Designing a minibinder against an archaeal pyridoxamine 5'-phosphate oxidase domain protein

The target is a pyridoxamine 5'-phosphate oxidase N-terminal domain-containing protein from a Candidatus Bathyarchaeota archaeon.

Target sequence: MSSNKMTPEDKESLFKKAYTTMFCSHNKDGTIHAAPIWFNYKDGVFYFVSIKKSKRVANLKRNNIVSLAFLEQGTKTGEKGDTPSKCALVYGKAEMGFEPEEGYVAFSKWVFNKYYSDMDQTFDFDHSNFVTVKVVPDKIVHFYP

The starting binder has 71 residues: MEKKTAELIQFLSDKGFDKETIELIVNAYKDFEDLFKDDLEPKDIVLEVIFYAAELFGRPKEYLKIYKKLQ

Structure prediction before any mutation:
């Protein structure tokens, strides 16, 4: 099933411009955990830095099947120049704890770069509290809502 | 009244946070309690609250001050 009406440019733009995604994982009781998380995106893969003791990480240890939901709100100006809202649904599996080639600190800064534009160069996440996460998509559905 | 809420308030008071900041953090935890593990220590709750707030509202300087005070 495919919603590929979205242009290739909008598909890539959505993932590069979005600051958060709704990261969905499986709670122990079978309900769905859904919470926003910062991410970055490169070469078809979504990257995250998650708090090690979070419910999300506990969920991923039990079941690494996940989904990511993206929404970029369009504009309705009432004049010319309206832009459409854009949506993507990503289905895939999470891998935790990999060693980034550029090192943990540089990786974390890259994931957070869109959000900490005025972050002090000396800012350093305590990696003992965080774990790396990546999601390689099995399927992506793109659509204009 | 929940024991975790009382523990969180006490932890933040001990760290010297003002009443307004404590209420903000505690209310965020209560609003999103289902997003947190049941057995977290107060420090870990505050860390996750800070990141949820930063992720939603994008004001890292304010949240960096809170983060540094926890260290």
């Amino acid at each position: 099933m495919s919603s590929n009406k979205m242009t290739p440019e909008d598909k890539e733009s959505l993932f590069k411009k979005a600051y958060t995604t709704m990261f969905c994982s499986h709670n122990k009781d079978g309900t769905i955990h859904a919470a926003p998380i910062w991410f970055n995106y490169k070469d078809g893969v979504f990257y995250f830095v998650s708090i090690k003791k979070s419910k999300r990480v506990a969920n991923l240890k039990r079941n690494n099947i996940v989904s990511l939901a993206f929404l970029e709100q369009g504009t309705k100006t009432g004049e010319k120049g309206d832009t459409p809202s854009k949506c993507a649904l990503v289905y895939g599996k999470a891998e935790m704890g990999f060693e980034p080639e550029e090192g943990y600190v540089a990786f974390s800064k890259w994931v957070f770069n869109k959000y900490y534009s005025d972050m002090d160069q000396t800012f350093d996440f305590d990696h003992s509290n965080f774990v790396t996460v990546k999601v390689v998509p099995d399927k992506i559905v793109h659509f204009y809502p | 009244m929940e024991k975790k809420t009382a523990e969180l308030i006490q932890f933040l008071s001990d760290k010297g946070f003002d009443k307004e900041t404590i209420e903000l953090i505690v209310n965020a935890y209560k609003d999103f309690e289902d997003l947190f593990k049941d057995d977290l220590e107060p420090k870990d709750i505050v860390l996750e609250v800070i990141f949820y707030a930063a992720e939603l509202f994008g004001r890292p300087k304010e949240y960096l001050k809170i983060y540094k005070k926890l260290q």

The target site includes a strand segment from His33 to Ile37, a basic stretch from Lys53 to Arg56, and a hydrophobic patch of Trp38, Ile51, Phe112, Phe123 and Phe130. The binder meets it with helices 2, 3 and 4 and the loop after helix 2. All structures and outcomes here are computed, not measured. Each variant is built on and compared with the reference, the best design so far.

Variant 1. K37N is annotated as roughly affinity-preserving in the prediction. The binder's loop residue Lys37 lies against target Ser54 and Lys55. Asparagine keeps the Lys55 contact and hydrogen-bonds to the target backbone at Lys53 and Ser54, but binder Leu35 and Glu48 lose contacts with target His33 and Ile51, respectively. Gains and losses may cancel, and the reference is unchanged.

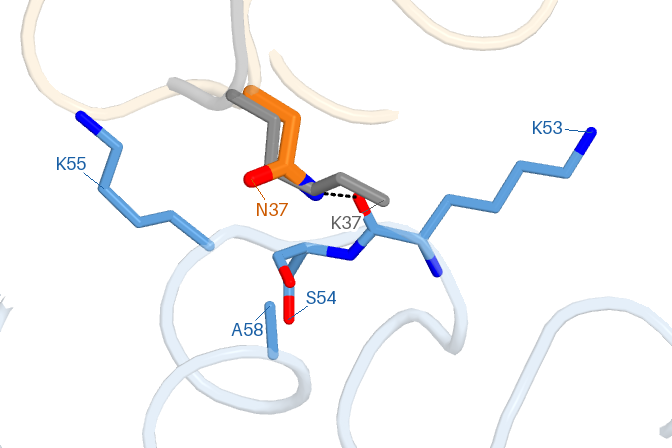
K37N beside target Lys53, Ser54, Lys55 and Ala58, with the old side chain gray, the new one orange and target residues blue. These views use one predicted model apiece and draw its polar contacts as dashes; the discussion ignores those that don't recur across predictions.

Variant 2. Applied to this binder, D34Q is predicted to be beneficial for binding. This helix 2 position makes a backbone hydrogen bond to target Lys55 with either side chain. The only added contact is distant, between binder Lys61 and target Met119, so the contacts do not readily explain the gain. D34Q enters the reference.

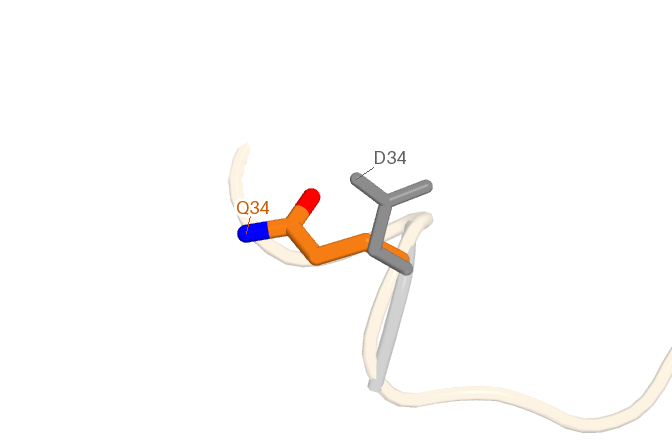
D34Q, with no target residue near enough to be drawn.

Variant 3. For the K68T variant, predicted affinity declines. Binder Lys68, in helix 4, only grazes target Thr122, and threonine has no lasting contact. The binder shifts, and Leu35 trades its backbone hydrogen bond to target His33 for one to Lys55, displacing binder Gln34 as that residue's partner. Threonine's poorer fit to helices may contribute. Lys68 stays.

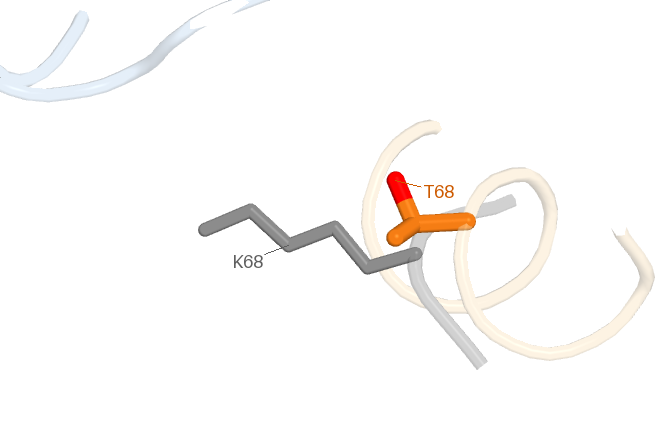
K68T, with the old binder laid onto the new pose and no target residue within drawing range.

Variant 4. The pair K37E and E48R is annotated as strongly affinity-lowering in the prediction. In the reference, binder Lys37 meets target Ser54 and Lys55, while Glu48 in helix 3 meets Ile51 and Ser54. With both charges reversed, the binder cannot be placed reliably. Arginine may be repelled by the target's basic stretch, but the two changes are not separated. Neither is kept.

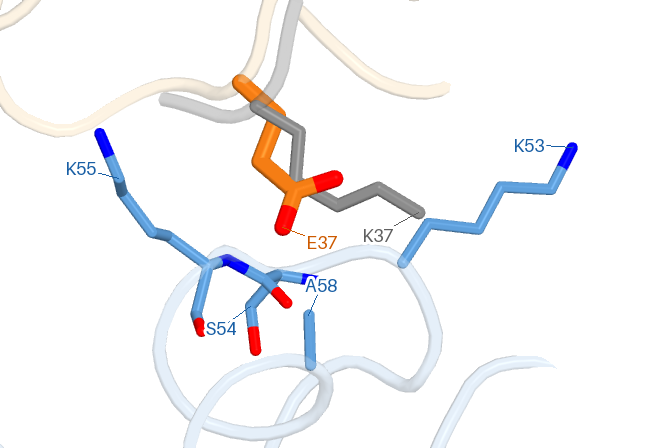
K37E near target Lys53, Ser54, Lys55 and Ala58.

Variant 5. F51L is predicted to be highly detrimental to binding. Binder Phe51 reaches from helix 3 into the hydrophobic patch, touching target Ile51, Phe112, Phe123 and Phe130. With leucine, no dependable bound structure emerges. Leucine is also nonpolar, so the likely problem is size and shape: it cannot supply a broad ring among these aromatic neighbours. Phe51 is retained.

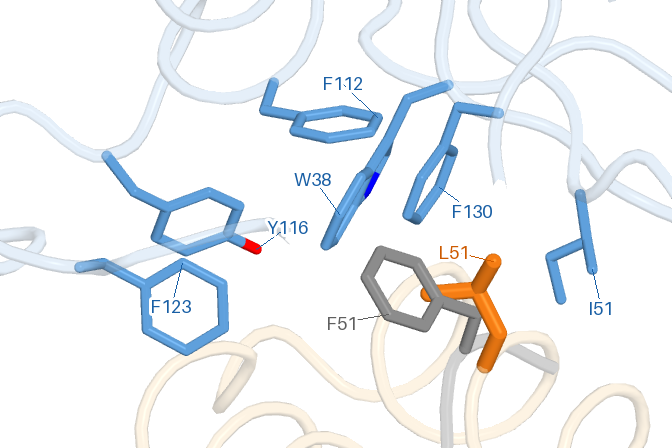
F51L among target Trp38, Ile51, Phe112, Tyr116, Phe123 and Phe130.

Variant 6. With L47E, modelled affinity declines sharply. Binder Leu47, one helical turn before Phe51, rests against target Ile51 and Asn129, whereas glutamate hardly reaches either. A carboxylate is costly to shield from water and probably makes a poor partner for the target's isoleucine. The reference keeps Leu47.

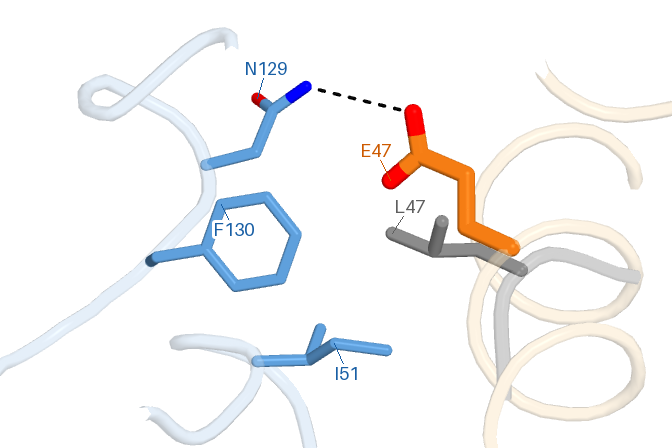
L47E beside target Ile51, Asn129 and Phe130.

Variant 7. E55I is annotated as affinity-enhancing in the prediction. Binder Glu55, in helix 3, lies against target Ile37 and Trp38 and hydrogen-bonds to the Trp38 backbone. Isoleucine gives up that bond, keeps both neighbours and adds target Pro36, which binder Tyr52 now also touches. Covering this nonpolar surface appears to be worth more than the lost bond. E55I is carried forward.

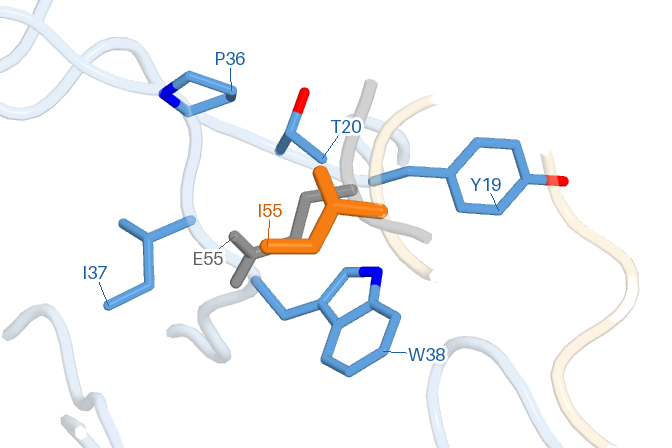
E55I with target Tyr19, Thr20, Pro36, Ile37 and Trp38.

Variant 8. Together, L35Q, Y52F, P60A and Y63W are predicted to be very detrimental to binding. Leu35 has a backbone hydrogen bond to target His33 and touches Ala35, while glutamine merely brushes Lys55. At binder position 52, phenylalanine keeps target Ala35 but loses Pro36. At position 60, alanine keeps target Tyr116 and exchanges Met119 for Trp38. Position 63 has no stable target contact either way. The salt bridge from binder Asp44 to target Lys53 also disappears. Losing the hold on the target strand is a plausible cause, though no change is isolated. All four are dropped.

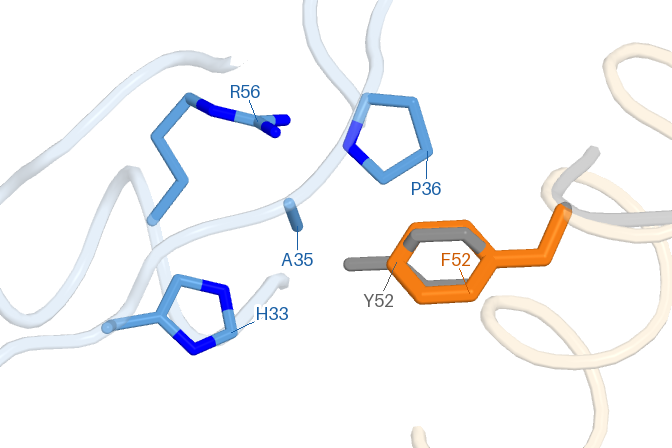
Y52F near target His33, Ala35, Pro36 and Arg56.

Variant 9. For the variant combining F36V, K37N, Y52E and P60R, predicted affinity improves. Loop position 36 only skims target Lys55 before and after. Asn37 keeps Lys55, lets go of Ser54 and hydrogen-bonds to the target's Lys53 backbone. Glu52 replaces tyrosine's contacts with target Ala35 and Pro36 by a salt bridge to Arg56. In helix 4, Pro60 touches target Tyr116 and Met119; arginine instead lies along Trp38 and Tyr116 and hydrogen-bonds to Asn113 and the backbones of Phe112 and Gln121. Elsewhere, binder Glu48 gains a hydrogen bond to the target's Lys55 backbone, while Leu47 eases away from the target. K37N alone was about neutral, so Glu52 and Arg60 are attractive explanations, but neither is tested alone. All four join the reference.

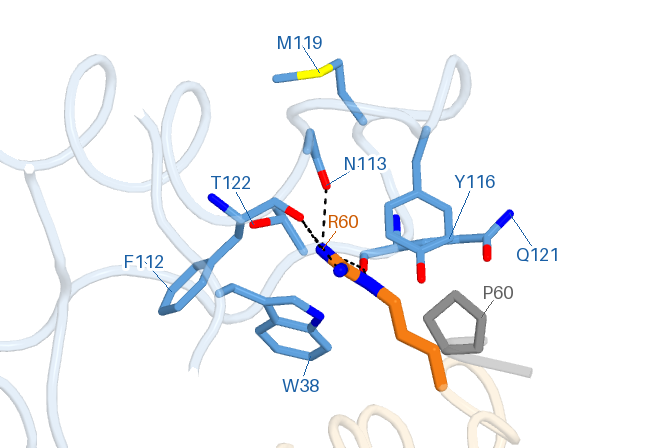
P60R among target Trp38, Phe112, Asn113, Tyr116, Met119, Gln121 and Thr122.

Variant 10. E48I with R60K is annotated as strongly affinity-lowering in the prediction. Ile48 keeps target Ser54 and adds Ile51, but lacks glutamate's hydrogen bond to the Lys55 backbone. Lys60 keeps target Trp38, Tyr116 and the Phe112 backbone bond and adds Phe123, but loses the bonds to Asn113 and Gln121. Lysine preserves the charge without arginine's spread of hydrogen-bond donors. The added nonpolar contacts seem not to repay the lost bonds, and either change could be responsible. The reference stands.

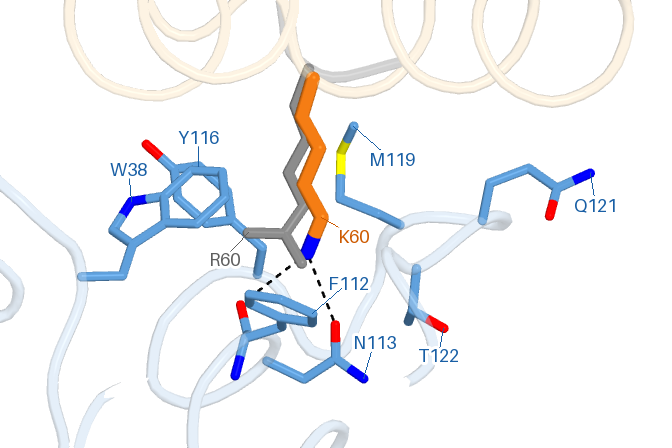
R60K with target Trp38, Phe112, Asn113, Tyr116, Met119, Gln121 and Thr122.

Variant 11. Applied together, N37Y and L64W are predicted to be severely detrimental to binding. Binder Asn37 normally bonds to the target's Lys53 backbone and touches Lys55, while Leu64 in helix 4 nestles against the target loop from Gln121 to Phe123. The variant has no credible modelled placement. Either large ring might crowd its site, and both changes are discarded.

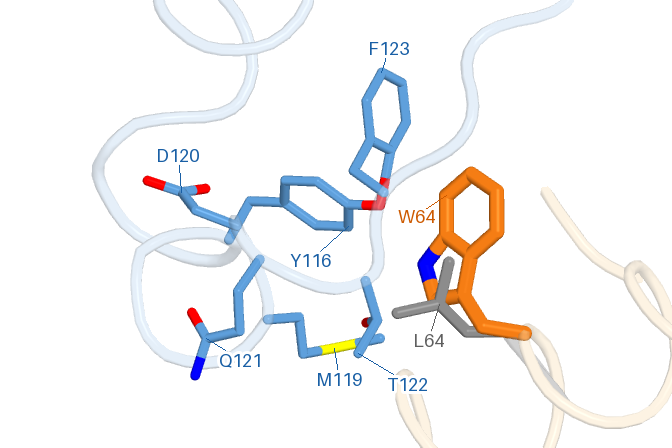
L64W beside target Tyr116 and the loop from Met119 to Phe123.

Variant 12. With L47I and K61R, predicted affinity holds about steady. Binder Leu47 now makes only glancing contact with target Ile51 and Asn129, and isoleucine sits more firmly against Ile51. In helix 4, Arg61 touches target Gln121 just as lysine does. Both changes conserve side-chain character, which may be why they are tolerated. Neither is adopted.

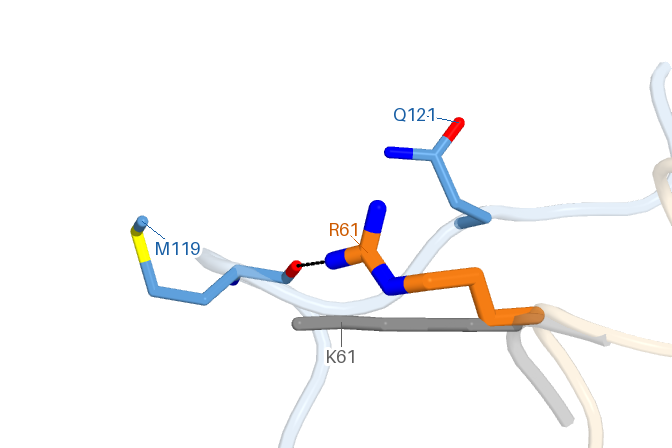
K61R near target Met119 and Gln121.

Variant 13. L40A with E62M is annotated as affinity-enhancing in the prediction. The binder's loop residue Leu40 lies against target Lys53, which alanine scarcely touches. Position 62, in helix 4, has no persistent target contact with either side chain. Binder Asn37 gains target Ser54 and Leu47 regains Asn129, while the salt bridge from binder Asp44 to target Lys53 and the contact from binder Lys61 to target Gln121 are lost. These mixed shifts leave the gain unexplained. Both changes enter the reference.

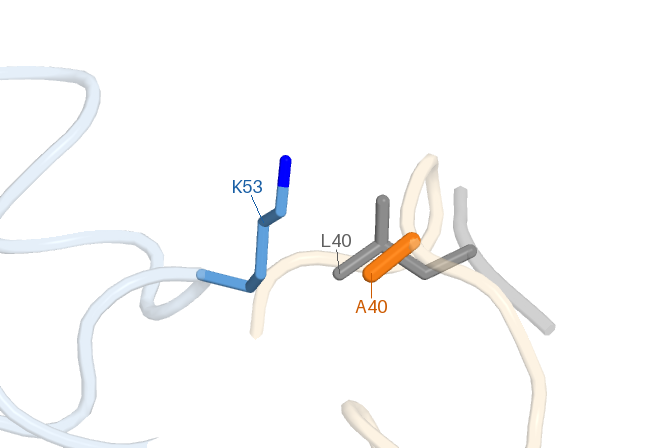
L40A beside target Lys53.

Variant 14. L47H combined with E48L is predicted to be highly detrimental to binding. In the reference, binder Leu47 meets target Ile51 and Asn129, and Glu48 touches Ser54 and bonds to the Lys55 backbone. The variant yields no trustworthy complex. Histidine brings a polar ring to a partly nonpolar spot, and leucine cannot make glutamate's hydrogen bond, so either could matter. Neither is kept.

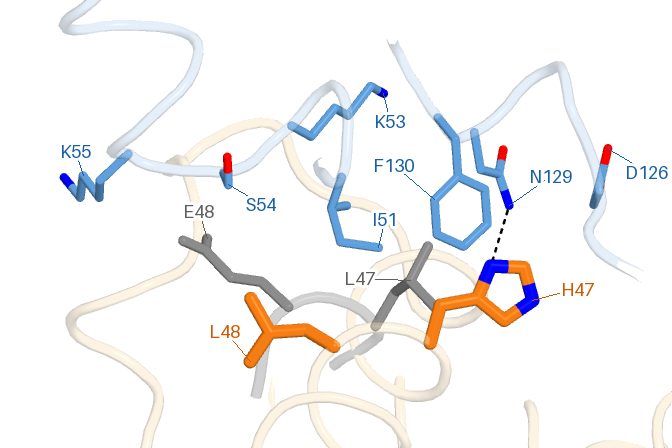
L47H and E48L with target Ile51, Lys53, Ser54, Lys55, Asp126, Asn129 and Phe130.

Variant 15. For L47F, modelled affinity declines steeply. Despite its size, phenylalanine makes only faint contact with target Ile51 and Asn129, where leucine fits well. Binder Phe51 and Ala54 both lose target Phe123, although Asp44 recovers its salt bridge to target Lys53. Taken with L47E and the tolerated isoleucine, this suggests that position 47 needs a compact aliphatic shape as well as hydrophobicity. Leu47 stays.

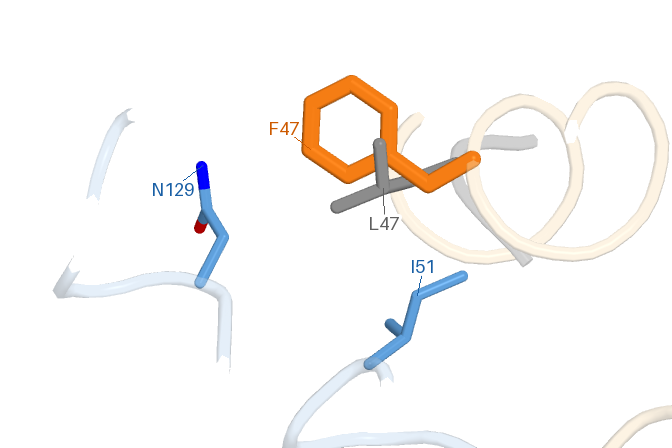
L47F next to target Ile51 and Asn129.

Variant 16. Y67I is annotated as strongly affinity-lowering in the prediction. Binder Tyr67, in helix 4, lies against target Phe123 and Phe130 and hydrogen-bonds to the Asp124 backbone. Isoleucine holds none of these contacts, and binder Arg60 also loses its bond to the target's Phe112 backbone. The ring's reach and its hydroxyl may both matter. Tyr67 is retained.

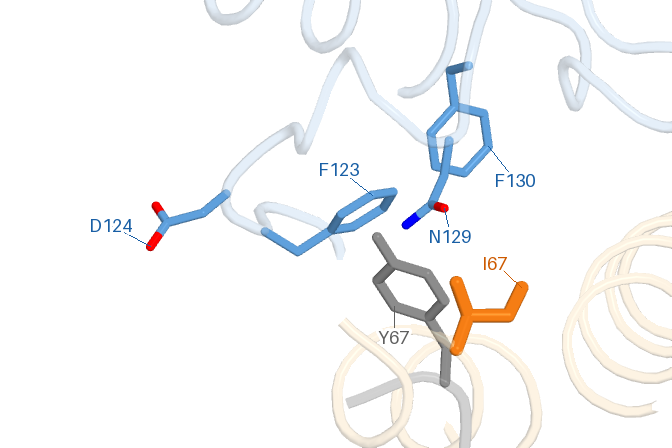
Y67I near target Phe123, Asp124, Asn129 and Phe130.

The best design overall is variant 13, carrying D34Q, F36V, K37N, L40A, Y52E, E55I, P60R and E62M. It is predicted to bind far better than the start, with a confidently modelled interface.

Final sequence: MEKKTAELIQFLSDKGFDKETIELIVNAYKDFEQLVNDDAEPKDIVLEVIFEAAILFGRRKMYLKIYKKLQ

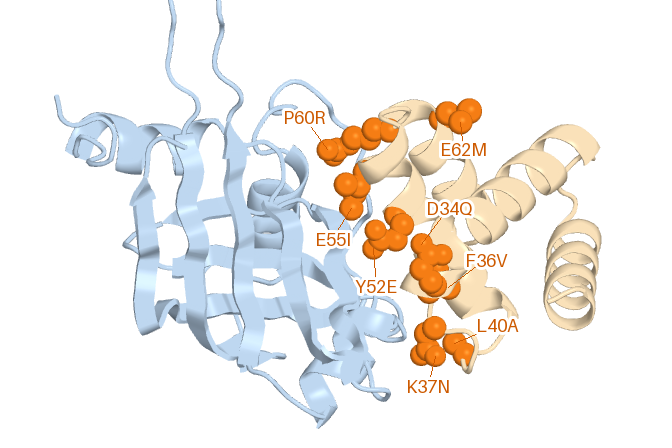
The final complex, with the target pale blue, the binder pale orange and side chains that differ from the start as orange spheres.

For this target, the predictions favor a closely fitted hydrophobic centre. Binder position 51 wants an aromatic ring among the target's Trp38, Ile51 and phenylalanines, and position 67 a tyrosine reaching target Phe123, Phe130 and the Asp124 backbone. Binder position 47 suits leucine or isoleucine against target Ile51, and position 55 prefers isoleucine to glutamate over target Pro36 to Trp38.

Around that centre, the predictions favor polar groups with specific partners, though the evidence comes from combined changes. Binder Glu48 bonds to the target's Lys55 backbone, Glu52 pairs with target Arg56, and Arg60 bonds to target Asn113 and the Phe112 backbone. Binder Gln34 and Leu35 add backbone bonds to target Lys55 and His33.

The predictions argue against smaller aliphatic residues at binder positions 51 and 67, an acid or aromatic ring at 47, and threonine at 68. With less certainty, they also discourage replacing Glu48, Leu35 or Arg60, and placing bulky rings at 37 and 64.